# Mutations in a nanobody designed against a bacterial plasmid stabilization protein

Target, plasmid stabilization protein: MYTIVVSHSAEKDLERLPNAILKRVVIAIDGLASEPRPSGCKKLKGEKEQLYRVRIGDYRIIYMIADKIQVVDIRRIRHRKEVYE

Starting nanobody binder (both chains numbered sequentially): QVQLQESGGGLVQAGGSLRLSCAASGTIGSPNFMGWYRQAPGKERELVAGINREGTPFYADSVKSRFTISRDNAKNTVYLQMNSLKPEDTAVYYCAAKYWRGIAETYWGQGTQVTVSS

This is the structural model for those sequences.
Amino acid sequence: MYTIVVSHSAEKDLERLPNAILKRVVIAIDGLASEPRPSGCKKLKGEKEQLYRVRIGDYRIIYMIADKIQVVDIRRIRHRKEVYE
Amino acid sequence: QVQLQESGGGLVQAGGSLRLSCAASGTIGSPNFMGWYRQAPGKERELVAGINREGTPFYADSVKSRFTISRDNAKNTVYLQMNSLKPEDTAVYYCAAKYWRGIAETYWGQGTQVTVSS
Repeated sequence: MYTIVVSHSAEKDLERLPNAILKRVVIAIDGLASEPRPSGCKKLKGEKEQLYRVRIGDYRIIYMIADKIQVVDIRRIRHRKEVYE
Repeated sequence: QVQLQESGGGLVQAGGSLRLSCAASGTIGSPNFMGWYRQAPGKERELVAGINREGTPFYADSVKSRFTISRDNAKNTVYLQMNSLKPEDTAVYYCAAKYWRGIAETYWGQGTQVTVSS
């Protein structure tokens, strides 16, 4: 089981979610503790961090995986328009 | 640490109503999310209803329009009003409180039995 860490930014993102997405996001975050690379996750190419995303409707959960210490760090939960660059 | 105290379960006829309560104590601050899960014999625990700190509720499709969740942030208490109960709602109902501040932690109640007879 991985430890889930929620960044300050992600905490605020969670509070703004519409109700249709909130349920699915809660379930998805809990699922990352047992399977940090679920079906449909995508590794984002970055120069400094190993970031992943999972799509939930028009939203994406952006997170980092640190396998050595078994941590999933939830960085952002953003609308797909907000994630672009 | 956080302790959750559930109340309000019991036996009821189909079509009846029950109101569940769950109070969180032993910590400072409101949970980011409070909700109710249920587990029937031989089935997996499922998320039934939840509400975030801002008061945005959500429901499983199987209980939508019949169940209403509310919370009192000053008391760190969540309520589940269950109307038009069906035998299929029979389960142990678990309150959960999630803190998403740094390390994410979920605290669980002991569970309260809800039995709906036909």

All structures and effects on binding described here were computed, and none was tested experimentally.

## F58W/R101S

Binder F58, in CDR2, lay against target L22 and K23, while R101, in CDR3, formed a salt bridge with target E11. With F58W/R101S, the starting design was predicted to remain by far the better binder. The variant could not be placed reliably on the target. Added bulk or the loss of a charge pair might have been responsible, but this design could not separate them.

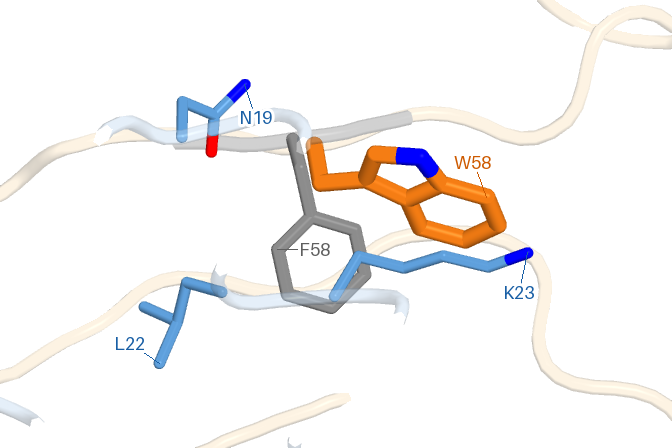
F58W near target N19, L22 and K23, with the old side chain in gray, the new one in orange and target residues in blue. In every panel, a dashed line is a polar contact in that particular model; some don't hold up in repeat predictions, and the text doesn't count them.

## Y59N

Binder Y59, in CDR2, only grazed target K23. Y59N greatly improved predicted binding and became the current lead. N59 also made little contact, but binder D61 gained a salt bridge with target K23, the E54 backbone hydrogen-bonded to target E15, and F58 reached target N19. Binder L47 left target I27. The benefit was probably indirect, with the smaller residue letting its neighbors settle differently.

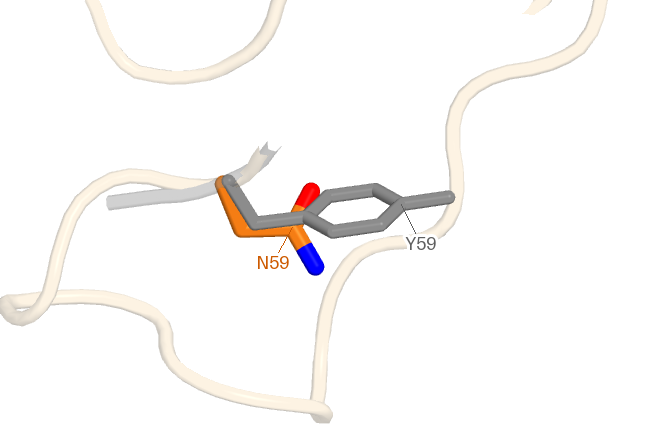
Y59N, with no target residue close enough to be drawn.

## P57M/W100T

Binder P57, in CDR2, brushed target N19, and W100, in CDR3, covered target V6, L14 and V26. In the P57M/W100T variant, the modeled hold on the target was much weaker than the current lead's. No dependable binding pose emerged. Threonine was probably too small to cover this hydrophobic patch, although P57M may have contributed.

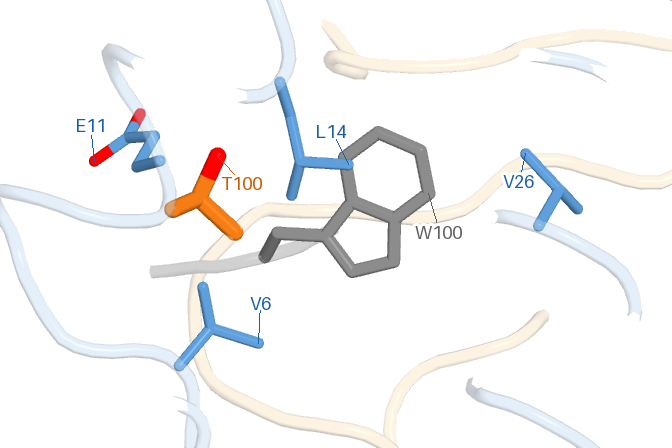
W100T near target V6, E11, L14 and V26, with the variant laid onto the earlier design's pose.

## N52Y

Binder N52, in CDR2, rested on target L22. Against N52Y, the current lead was expected to stay the better binder. Y52 extended to target L14 and E15, and new contacts appeared elsewhere, but the backbones of binder R53 and E54 lost their hydrogen bonds to E15. The ring may have displaced the loop from that glutamate.

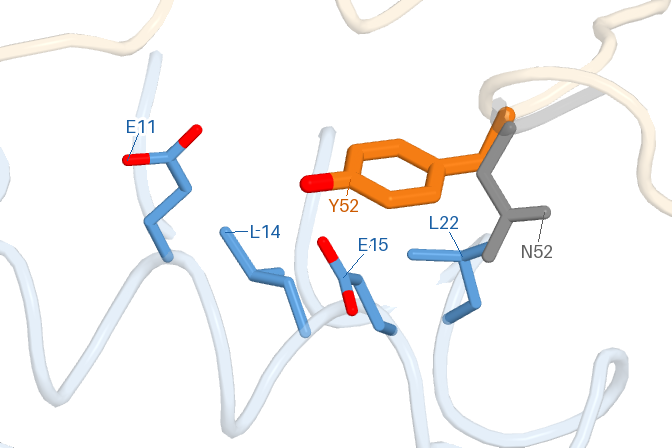
N52Y near target E11, L14, E15 and L22.

## A104L

Binder A104, in CDR3, touched target strand residue I4 and shared a backbone hydrogen bond with it. A104L severely impaired predicted binding. L104 kept both interactions, but binder N32 lost its hydrogen bond to target E11, and R53 lost its salt bridge to E11 and backbone hydrogen bond to E15. The larger side chain may have shifted the binder enough to disturb these polar contacts.

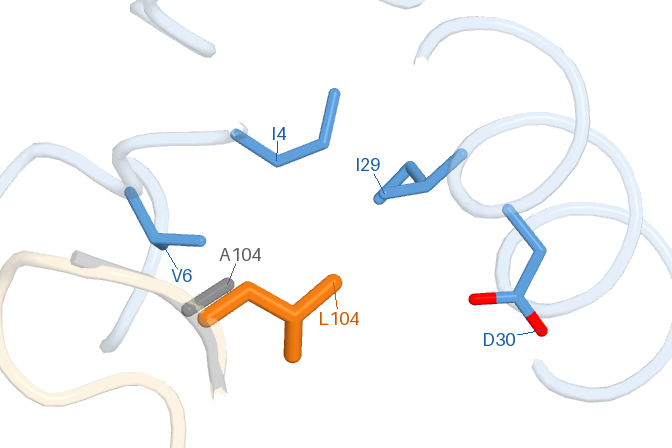
A104L near target I4, V6, I29 and D30.

## F58W

In the current lead, binder F58 contacted target N19, L22 and K23. With F58W alone, the computed hold on the target was far weaker. The complex had no reliable arrangement, suggesting that the indole was too large for this helical surface. F58W could therefore have accounted for the F58W/R101S result, leaving the effect of R101S unresolved.

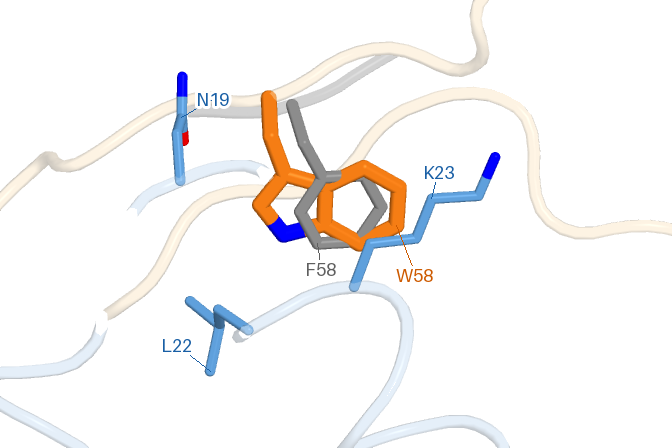
F58W near target N19, L22 and K23.

## F33N

Binder F33, in CDR1, sat against target V26. Faced with F33N, the current lead remained much the better binder in the predictions. The variant's position on the target was uncertain. A small polar amide was probably a poor partner for the nonpolar valine.

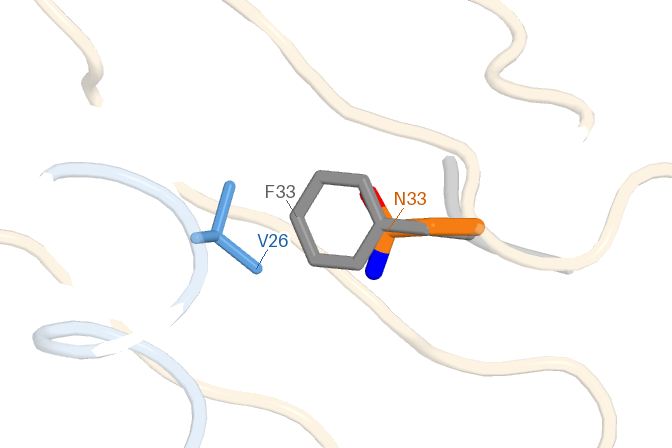
F33N beside target V26.

## E54R

Binder E54, in CDR2, touched target E15 and hydrogen-bonded to it through the backbone, bringing like charges close together. E54R improved predicted binding and was carried forward as the current lead. R54 stayed against E15 and hydrogen-bonded to that residue's backbone. Binder L47 regained target I27, while R53 lost its backbone bond to E15. No new salt bridge appeared, so relief of charge repulsion was the likelier explanation.

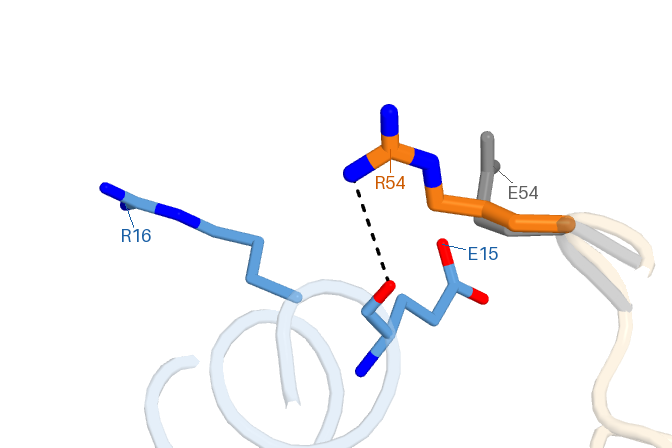
E54R near target E15 and R16.

## F33I/W100Y

Binder F33 contacted target V26, and W100 spanned target V6, L14 and V26. In the F33I/W100Y variant, the predicted hold was stronger, and it became the current lead. I33 met both L22 and V26 of the target. Y100 retained V6 and L14, exchanged V26 for I29 and D30, and hydrogen-bonded to D30. Binder N32 and R53 gained hydrogen bonds to target E15, although F58 left target N19 and K98 left V26. The pair may have fitted the hydrophobic surface better, but neither mutation could be credited alone.

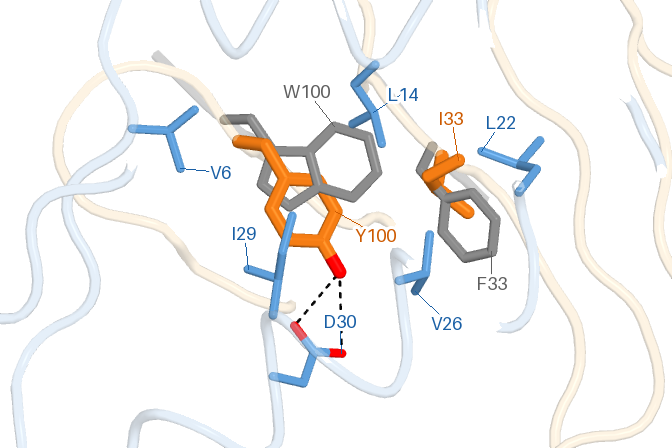
W100Y and F33I near target V6, L14, L22, V26, I29 and D30.

## P57Q/F58E

Binder P57 lay at the fringe of target N19, with F58 against target L22 and K23. The current lead was predicted to outperform P57Q/F58E by a wide margin. The Q57 backbone hydrogen-bonded to N19, and E58 touched target A20 and K23 and bonded to the backbone of L22 and K23. However, binder N59 lost a backbone hydrogen bond to K23, and D61 lost its salt bridge there. The new polar contacts apparently did not compensate for these losses and the missing ring, although the mutations were not separated.

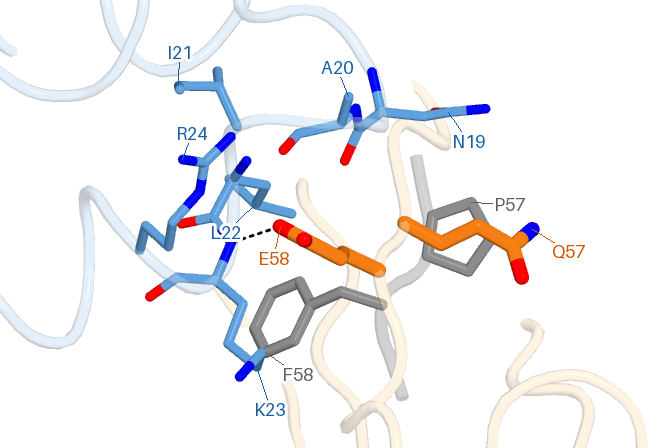
F58E and P57Q near target N19, A20, I21, L22, K23 and R24.

## F58Y/Y100F

Binder F58 rested on target L22 and K23, while Y100 contacted target V6, L14 and I29 and hydrogen-bonded to D30. F58Y/Y100F left predicted binding about the same, and the current lead was retained. Y58 preserved the contacts of F58. F100 gave up D30 but gained target V26, as did binder K98. Either ring seemed acceptable at both positions, unless opposing effects canceled.

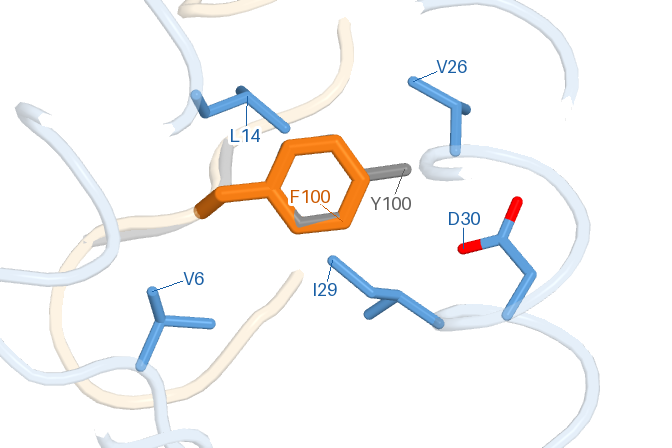
Y100F near target V6, L14, V26, I29 and D30.

## P57A

Binder P57 made only marginal contact with target N19. In the P57A variant, the modeled hold was essentially unchanged, and the mutation was not kept. A57 was equally peripheral, and binder K98 picked up target V26. The proline ring probably contributed little here.

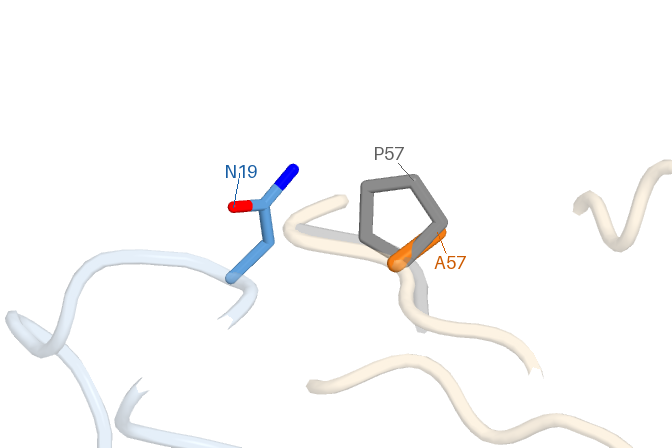
P57A beside target N19.

## R54D

Binder R54 lay along target E15. Compared with R54D, the current lead was expected to be the better binder. D54 kept no persistent contact with the target, binder R53 lost its backbone hydrogen bond to E15, and T56 left target L22. Together with E54R, this suggested that an acid was unfavorable beside E15, although aspartate's short reach may also have mattered.

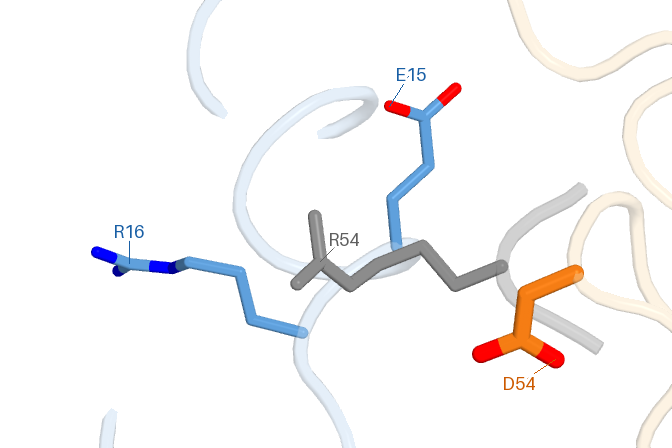
R54D near target E15 and R16.

## R53E/A104F

Binder R53, in CDR2, formed a salt bridge with target E11 and a backbone hydrogen bond to E15, while A104 paired with target I4. R53E/A104F sharply reduced predicted binding. No trustworthy pose was obtained. Either mutation might have sufficed, since one put an acid near target glutamates and the other added bulk where leucine had already fared poorly.

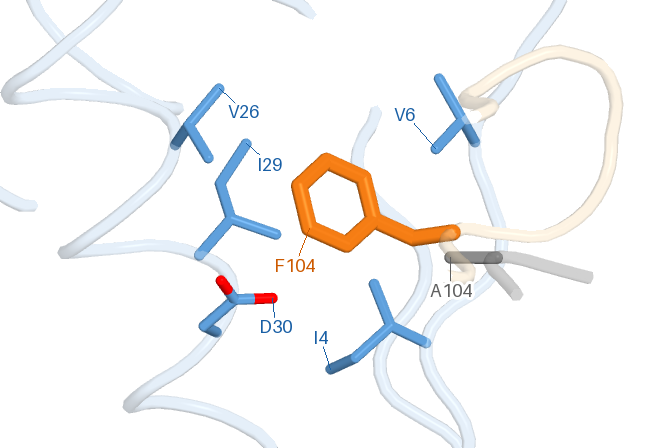
A104F near target I4, V6, V26, I29 and D30.

## R101G

Binder R101 leaned against target E11 and formed a salt bridge with it. In the R101G variant, the computed hold was weaker than the current lead's. G101 only skimmed target V6 and E11, binder Y100 left target I29, and I103 left target T3. Glycine removed the charge pair and may also have loosened CDR3.

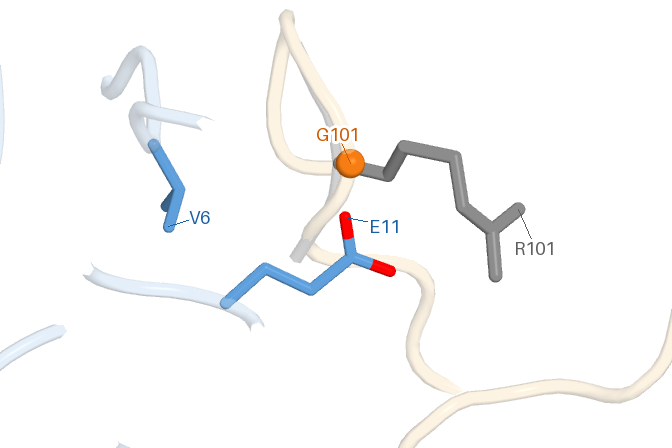
R101G near target V6 and E11.

## N32Y

Binder N32, in CDR1, hydrogen-bonded to target E11 and E15. The current lead was predicted to remain a better binder than N32Y. Y32 contacted target L14, E15 and L22 and bonded to the L14 backbone, but the original hydrogen bonds were gone. Despite some gains elsewhere, binder R53 lost E15 and I33 lost target V26. As at position 52, a large ring seemed to disrupt the contacts around E15.

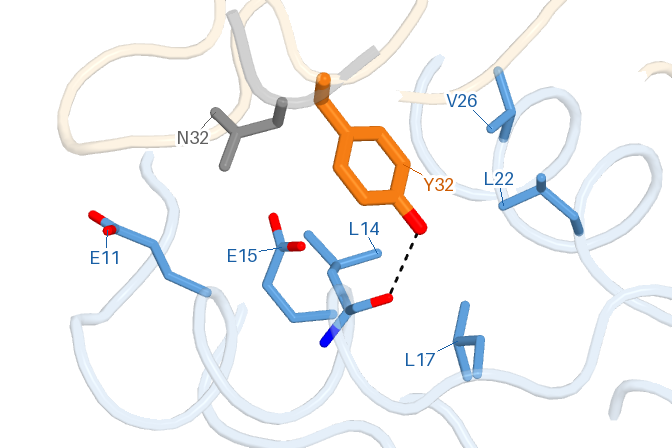
N32Y near target E11, L14, E15, L17, L22 and V26.

## Final design and target preferences

The best design carried F33I/E54R/Y59N/W100Y. It had a confidently modeled interface and was predicted to bind far better than the starting nanobody.

Final sequence: QVQLQESGGGLVQAGGSLRLSCAASGTIGSPNIMGWYRQAPGKERELVAGINRRGTPFNADSVKSRFTISRDNAKNTVYLQMNSLKPEDTAVYYCAAKYYRGIAETYWGQGTQVTVSS

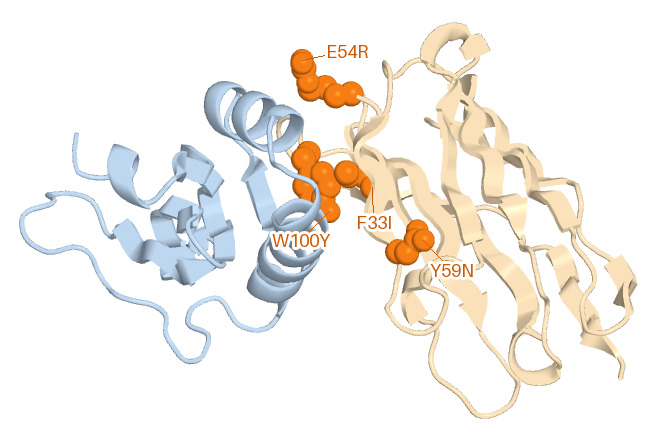
The final complex, with the target in pale blue, the binder in pale orange and side chains that differ from the start as orange spheres.

Near target E11 and E15, the predictions favored arginine at binder positions 54 and 101 and the smaller, polar asparagine at 32 and 52. R53 also paired with E11, although it was never changed alone.

Across target V6, L14, L22, V26 and I29, they favored nonpolar coverage: isoleucine or phenylalanine at binder position 33, an aromatic residue at 100, and phenylalanine or possibly tyrosine at 58. Binder G102 and A104 made backbone hydrogen bonds to the target strand at V6 and I4, with the small alanine preferred at 104. Binder D61 and K98 supplied salt bridges to target K23 and D30. Asparagine was strongly preferred over tyrosine at 59, probably indirectly, while 57 tolerated alanine.

The predictions argued against acids at binder position 54, tyrosine at 32 or 52, asparagine at 33, tryptophan at 58, glycine at 101 and added bulk at 104. New contacts generally did not help when they came at the cost of the polar interactions with target E11, E15 or K23.